# Side-chain substitutions in a minibinder against a head-tail connector protein

The site on this target, a head-tail connector protein from Gammaproteobacteria, posed a problem of mixed chemistry. Its helices and neighboring loops presented aliphatic and aromatic side chains among charged and polar ones, so a binder had to cover nonpolar surface while accommodating groups that normally face water.

Target sequence: MAEINLTKFTRLDTEFCVSLDEAKSHLRIFETDEDVQVQFLINAACEYIELYTHRRLQRSSYSLTGSVQAGEKVYLPYGVTVITAIKGTPYQEAERPLQVNIDYKMIGDDVVVFLAPFEGLSIDVECGYPFDRVPKVLCYAVLMMLGTLYECKQDISYGIQAYQMPFTTKNLMAPFINWIKV

Starting sequence of the 70-residue minibinder: HEYSDEDFKFVYNIGKIIGPFYKELRDEKGYNDKYSLTLYLGEDYFEITYDKDGNVDSFSYNGEKLEEFQ

Modelled complex:
């Protein structure tokens, strides 16, 4: 039983998969007085799609830390692009970098199988879609979501309680759900 | 970066709208996770936490709780 914690989650991209101009065009906003609000809508929509799919819509990095026994697997969430470092402390030895096929093996791109026990384990990972390479279907899901948020905001003053995620948005996201659990 | 009172209210309202979606997600997937939304713009961030029913529980800006929105 591996005891692994995700730490140091950082976004490496600063731009979103939907630009301010794209969002405004979708919402049919032509003025600039709501630009800050629309930027928050983009951020909120992207974060919801990330939460729903368990993927990142920006290049990101994180570290997994903890300990493993021989034969244990560690699953790497969020769509791994590169493992940048794996370090660990072998029994009665100093911490060192670990080597593939000696200390661990890979199953596909996102499962690490350890061949010996290690304490002080640290796995550094880059993950997620680059902001400009997010699948178009997910970009459309972001646009649909921010449209839903914008319409709900405008309806609040009338007391309308129709805040449900549209089937269309869920259908767009469903093929991209990452089922890996940390 | 400086945000107006209207910007703070807008972010809070976004949080209120998203809360039911978080509740739906938790119910559907069986998560027993903390309920929060963190919106980052550069080094600034807003955090909104939710109760089990999807209602806003707290609202903060850069780690400082915004008591006026309770």
């Amino acid at each position: 039983m591996a005891e692994i914690n995700l730490t140091k989650f950082t976004r490496l991209d600063t731009e979103f998969c939907v630009s301010l101009d794209e969002a405004k065009s979708h919402l049919r906003i032509f003025e600039t007085d709501e630009d800050v609000q629309v930027q928050f809508l983009i951020n909120a929509a992207c974060e919801y799609i990330e939460l729903y799919t368990h993927r990142r819509l920006q290049r990101s990095s994180y570290s997994l830390t903890g300990s493993v026994q021989a034969g244990e697997k560690v699953y790497l969430p969020y769509g791994v692009t590169v493992i940048t470092a794996i370090k660990g402390t072998p029994y009665q030895e100093a911490e060192r970098p670990l080597q593939v096929n000696i200390d661990y093996k890979m199953i596909g791109d996102d499962v690490v199988v350890f061949l010996a026990p290690f304490e002080g384990l640290s796995i550094d990972v880059e993950c997620g879609y680059p902001f400009d390479r997010v699948p178009k279907v997910l970009c459309y899901a972001v646009l649909m979501m921010l449209g839903t948020l914008y319409e709900c905001k405008q309806d609040i003053s009338y007391g309308i309680q129709a805040y449900q995620m549209p089937f269309t948005t869920k259908n767009l996201m469903a093929p991209f759900i990452n089922w890996i659990k940390v | 970066h400086e945000y107006s009172d209207e910007d703070f209210k807008f972010v809070y309202n976004i949080g209120k709208i998203i809360g039911p979606f978080y509740k739906e997600l938790r119910d559907e997937k069986g998560y027993n996770d903390k309920y929060s939304l963190t919106l980052y713009l550069g080094e600034d961030y807003f955090e909104i936490t939710y109760d089990k029913d999807g209602n806003v529980d707290s609202f903060s800006y850069n780690g400082e709780k915004l008591e006026e929105f309770q």

All structures and effects on binding described here were computational predictions, not measurements.

In the starting model, the binder's first helix lay along the target from Gln37 and Phe40 to Leu51 and Tyr52, and its first strand ran past target Asn43, Ala44 and Glu47. Each step made one substitution in the reference, the best design up to that point.

## Valine 11 to tryptophan

Changing valine 11 to tryptophan was predicted to reduce affinity relative to the reference. Binder Val11, in the first helix, had packed against target Phe40, whereas the variant could not be placed on the target with confidence. The much larger indole ring may not have fitted the space beside Phe40. Valine was retained.

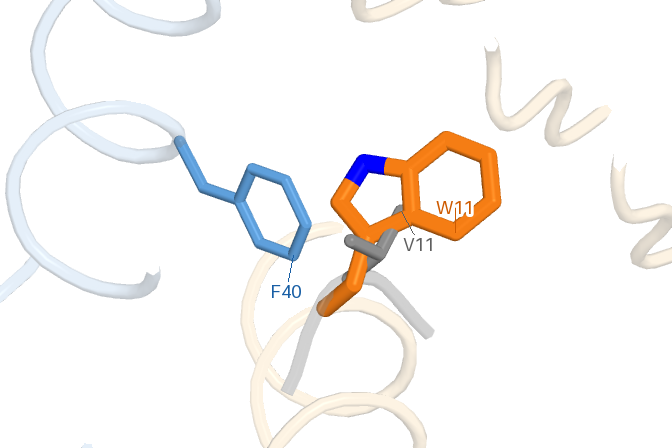
Valine 11 to tryptophan beside target Phe40, with the old side chain in gray, the new one in orange and target residues in blue. Only one of the repeated predictions is pictured each time, with dashes for its possible hydrogen bonds; the discussion ignores those that don't recur across predictions.

## Tyrosine 40 to leucine

For tyrosine 40 to leucine, the computed result was parity with the reference. This position in the binder's first strand formed a backbone hydrogen bond to target Asn43 with either residue. Such a bond does not use the side chain, which probably explained why the aromatic ring could be spared. The reference was unchanged.

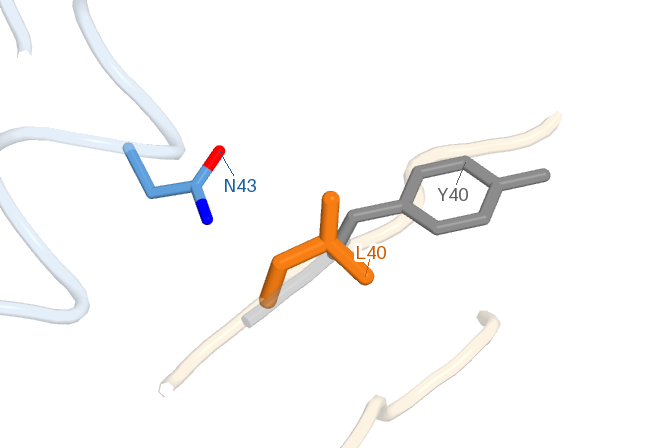
Tyrosine 40 to leucine, shown with target Asn43.

## Lysine 29 to isoleucine

Lysine 29 to isoleucine appeared inconsequential for predicted binding. From the end of the first helix, the lysine had only grazed target Tyr52, Ile177 and Trp179, and the isoleucine made similarly marginal contact with target Leu51, His54 and Lys181. A nonpolar side chain apparently buried too little here to matter, and lysine was kept.

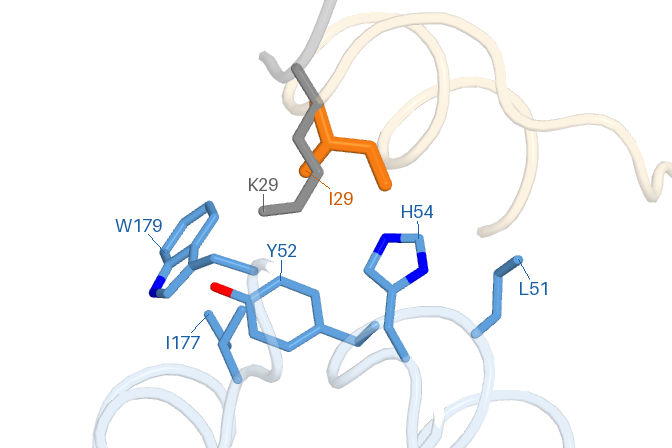
Lysine 29 to isoleucine near target Leu51, Tyr52, His54, Ile177 and Trp179.

## Isoleucine 14 to asparagine

Changing isoleucine 14 to asparagine was expected to reduce affinity sharply. Binder Ile14, in the first helix, had rested on target Leu41, and without it no reliable binding arrangement emerged. An amide pressed against a leucine gives up hydrogen bonds to water and receives none in return, a plausible cause of the loss. The substitution was discarded.

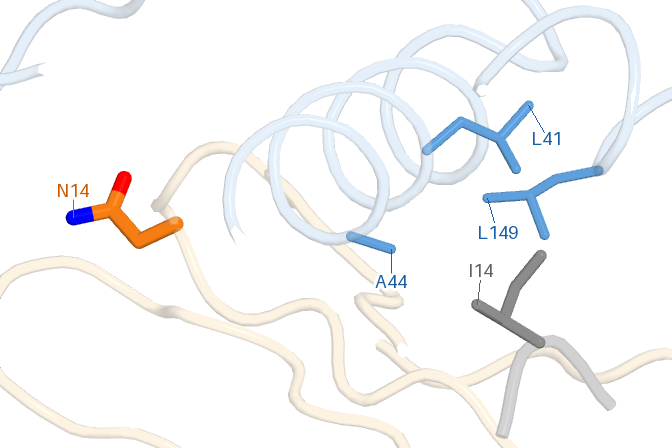
Isoleucine 14 to asparagine, overlaid on the reference pose, with target Leu41, Ala44 and Leu149.

## Isoleucine 18 to methionine

Modelled binding of the isoleucine 18 to methionine variant showed a gain over the reference. Binder Ile18, a helical turn beyond Ile14, had contacted target Ala44 and Leu149. Methionine kept the Leu149 contact and reached target Tyr48 and Met145, although it no longer packed against Ala44 in this model. Its longer, unbranched and flexible chain probably filled this nonpolar recess more completely. The variant became the reference.

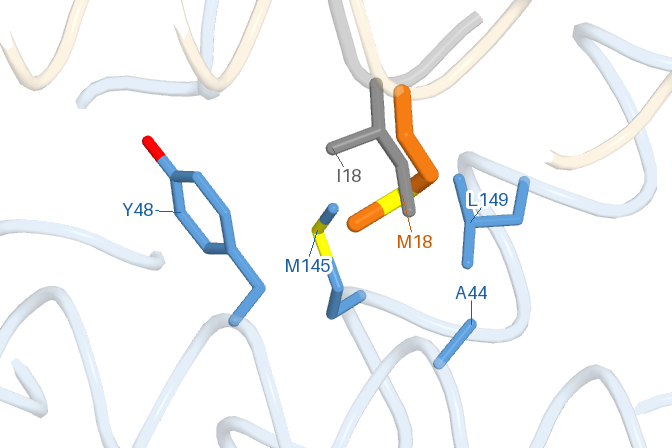
Isoleucine 18 to methionine among target Ala44, Tyr48, Met145 and Leu149.

## Glutamate 24 to glutamine

Glutamate 24 to glutamine appeared neutral for computed binding. Binder Glu24, in the first helix, had formed a salt bridge with target Lys170 and leaned on target Met165. Glutamine contacted target Gln164 instead, and binder Phe21 also lost its contact with Met165. The salt bridge thus seemed to contribute little, as is common for ion pairs that compete with water. Glutamate remained.

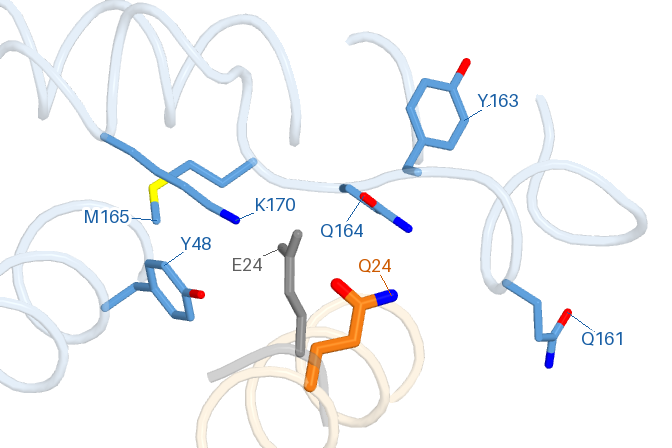
Glutamate 24 to glutamine near target Gln164, Met165 and Lys170.

## Tyrosine 40 to glutamine

Changing tyrosine 40 to glutamine was predicted to preserve affinity. The backbone hydrogen bond to target Asn43 again persisted. Elsewhere, binder Tyr31 gained a hydrogen bond to the backbone of target Tyr52 and packed against target His54, while binder Thr38 lost a backbone hydrogen bond to target Glu47. Aromatic, aliphatic and polar residues had now performed alike at position 40, consistent with a role played mainly by the backbone. Tyrosine was retained.

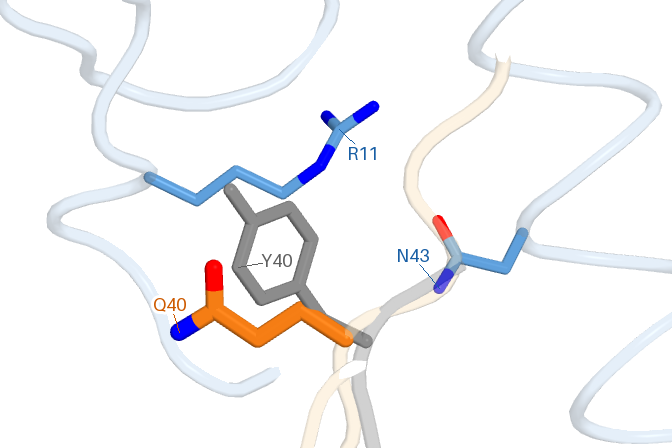
Tyrosine 40 to glutamine, shown with target Arg11 and Asn43.

## Glutamate 24 to phenylalanine

For glutamate 24 to phenylalanine, the predicted result was a loss of binding relative to the reference. The binder adopted a different pose, in which Phe24 lay against target Val36 and Phe40, away from the glutamate's partners, Met165 and Lys170. Because glutamine had been tolerated, loss of charge was unlikely to be the whole explanation. The bulky ring may have suited the original polar surroundings poorly or favored a competing nonpolar patch. It was not carried forward.

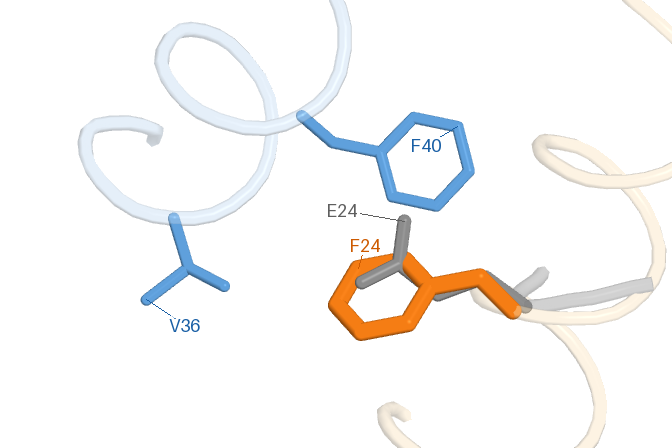
Glutamate 24 to phenylalanine, with the reference binder overlaid on the new pose beside target Val36 and Phe40.

## Methionine 18 to arginine

Methionine 18 to arginine appeared highly detrimental to modelled binding. The methionine had nestled among target Tyr48, Met145 and Leu149, but the arginine variant had no dependable placement. Arginine is also long and flexible, so reach alone was evidently insufficient. Burying its charged guanidinium group in a recess that had accepted isoleucine and methionine was probably too costly. Methionine stayed in the reference.

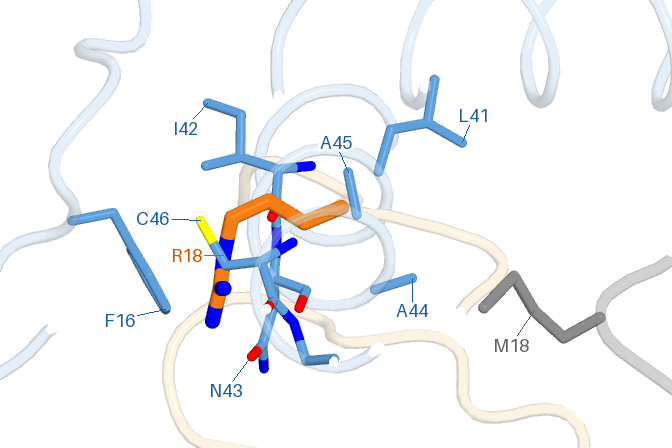
Methionine 18 to arginine, overlaid on the reference pose, with target residues including Leu41, Asn43, Ala44 and Glu47.

## Isoleucine 17 to valine

Changing isoleucine 17 to valine was expected to leave affinity about the same. This first-helix position had contacted target Cys152 and Ile156, and the shorter valine reached only Cys152. Binder Tyr22 also lost contact with target Tyr48. The position seemed to tolerate a small reduction in size when the side chain remained nonpolar. Isoleucine was kept.

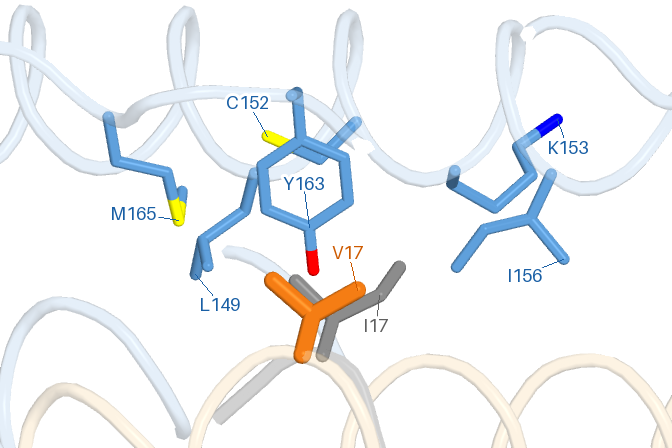
Isoleucine 17 to valine near target Leu149, Cys152, Lys153 and Ile156.

## Leucine 41 to alanine

Computed binding of the leucine 41 to alanine variant matched that of the reference. Binder Leu41, in the first strand, had packed against target Gln39 and Phe40. Alanine retained only Phe40, which binder Ile14 now touched as well. Either that new contact compensated or the leucine had contributed little. The reference was unchanged.

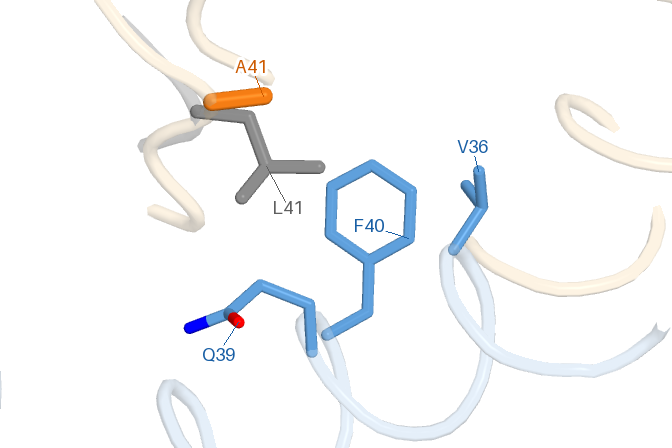
Leucine 41 to alanine beside target Val36, Gln39 and Phe40.

## Isoleucine 14 to threonine

Isoleucine 14 to threonine appeared severely detrimental to predicted binding. In place of the isoleucine's packing against target Leu41, the model offered no trustworthy pose. Threonine shares isoleucine's branching at the beta carbon, but like asparagine it is smaller and polar. Together the two variants suggested a need for nonpolar bulk, although they did not separate size from polarity. Isoleucine was retained.

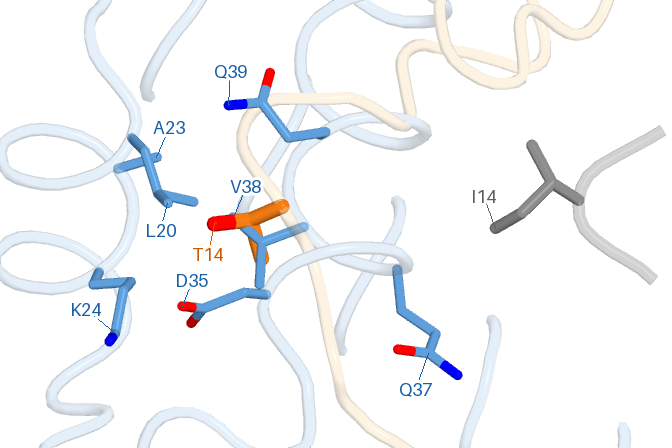
Isoleucine 14 to threonine, overlaid on the reference pose, with target residues including Asp35, Gln37, Val38 and Gln39.

## Leucine 25 to isoleucine

Changing leucine 25 to isoleucine was predicted to enhance affinity. Binder Leu25, late in the first helix, had packed against target Leu51 and Tyr52. Isoleucine kept both contacts and added target Tyr48. The two residues are isomers, so the gain probably arose from shape, with a branch nearer the backbone fitting better against Tyr48. This variant, which also carried Met18, became the reference.

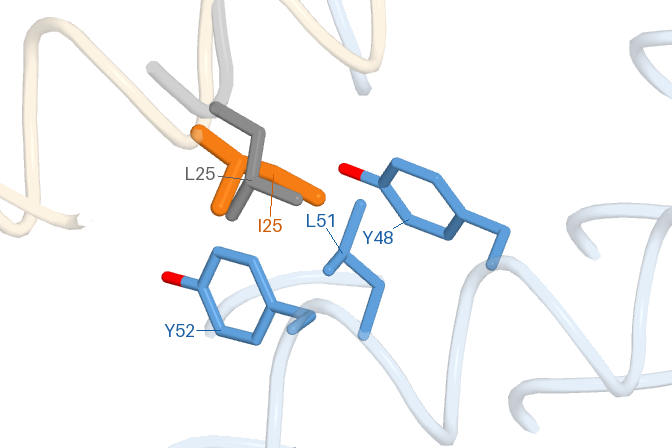
Leucine 25 to isoleucine against target Tyr48, Leu51 and Tyr52.

## Tyrosine 22 to phenylalanine

For tyrosine 22 to phenylalanine, the modelled result was a gain in binding over the reference. Binder Tyr22, in the first helix, had contacted target Leu51, whereas phenylalanine packed against both Leu51 and Glu47. Binder Lys34 also gained contacts with those two residues, and binder Leu41 with target Val36. Removing the hydroxyl may have let the ring settle more closely without burying a polar group. The substitution was carried into the reference.

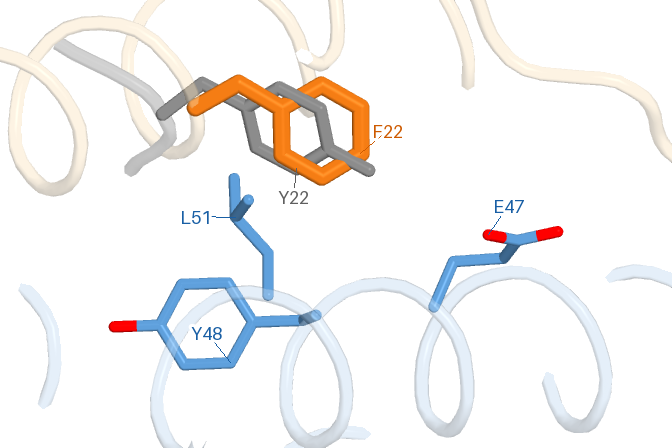
Tyrosine 22 to phenylalanine beside target Glu47, Tyr48 and Leu51.

## Leucine 39 to isoleucine

Leucine 39 to isoleucine appeared detrimental to computed binding. From the first strand, binder Leu39 had packed against target Phe40, Asn43 and Ala44, and isoleucine failed to reach Ala44. Binder Phe22 and Lys34 no longer packed against target Glu47, nor binder Leu41 against target Val36, although binder Phe10 gained contact with target Phe40. The exchange that had helped at position 25 probably fitted poorly here, where leucine's more distant branch point seemed better placed. Leucine was retained.

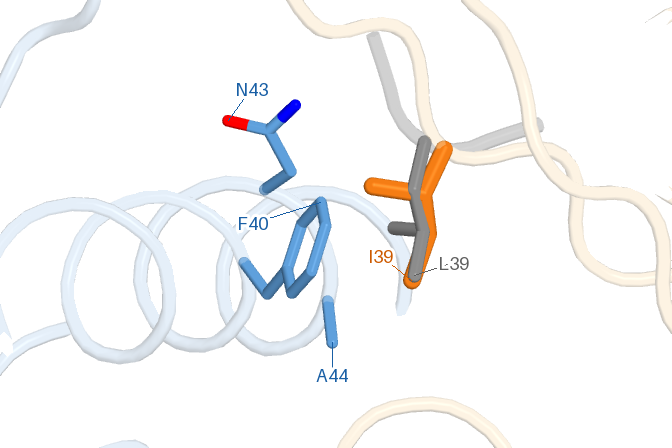
Leucine 39 to isoleucine against target Phe40, Asn43 and Ala44.

## The resulting design

The best design combined isoleucine 18 to methionine, leucine 25 to isoleucine and tyrosine 22 to phenylalanine. It was predicted to bind far better than the starting design, and its interface was modelled with confidence.

Final sequence: HEYSDEDFKFVYNIGKIMGPFFKEIRDEKGYNDKYSLTLYLGEDYFEITYDKDGNVDSFSYNGEKLEEFQ

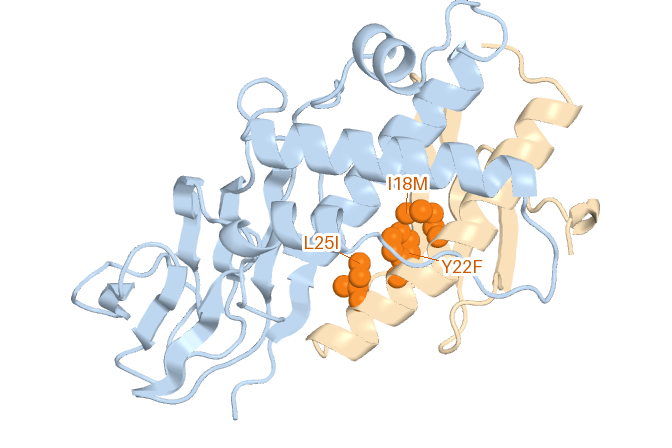
The final complex, with the target in pale blue, the binder in pale orange and the side chains that differ from the start as orange spheres.

## What the predictions favored at this site

The predictions favored a closely fitted nonpolar face on the binder's first helix. This meant a small residue such as valine at position 11 against target Phe40, isoleucine at 14 against target Leu41, and methionine at 18 among target Ala44, Tyr48, Met145 and Leu149. Further along, they favored phenylalanine at 22 against target Glu47 and Leu51, and isoleucine at 25 against target Tyr48, Leu51 and Tyr52. Binder Phe21 also packed extensively but was never varied. In the strand, leucine was preferred at 39, where it reached target Ala44.

Binder positions 17, 29, 40 and 41 tolerated the substitutions tried, and position 24 did not need its charge. The final model showed side-chain hydrogen bonds from binder Tyr40 to target Arg11 and Gln58, but their contribution was not tested in that design.

The changes to avoid, according to the predictions, were above all smaller polar residues at position 14 and a charged one such as arginine at 18, followed by bulky aromatics at 11 or 24 and isoleucine at 39.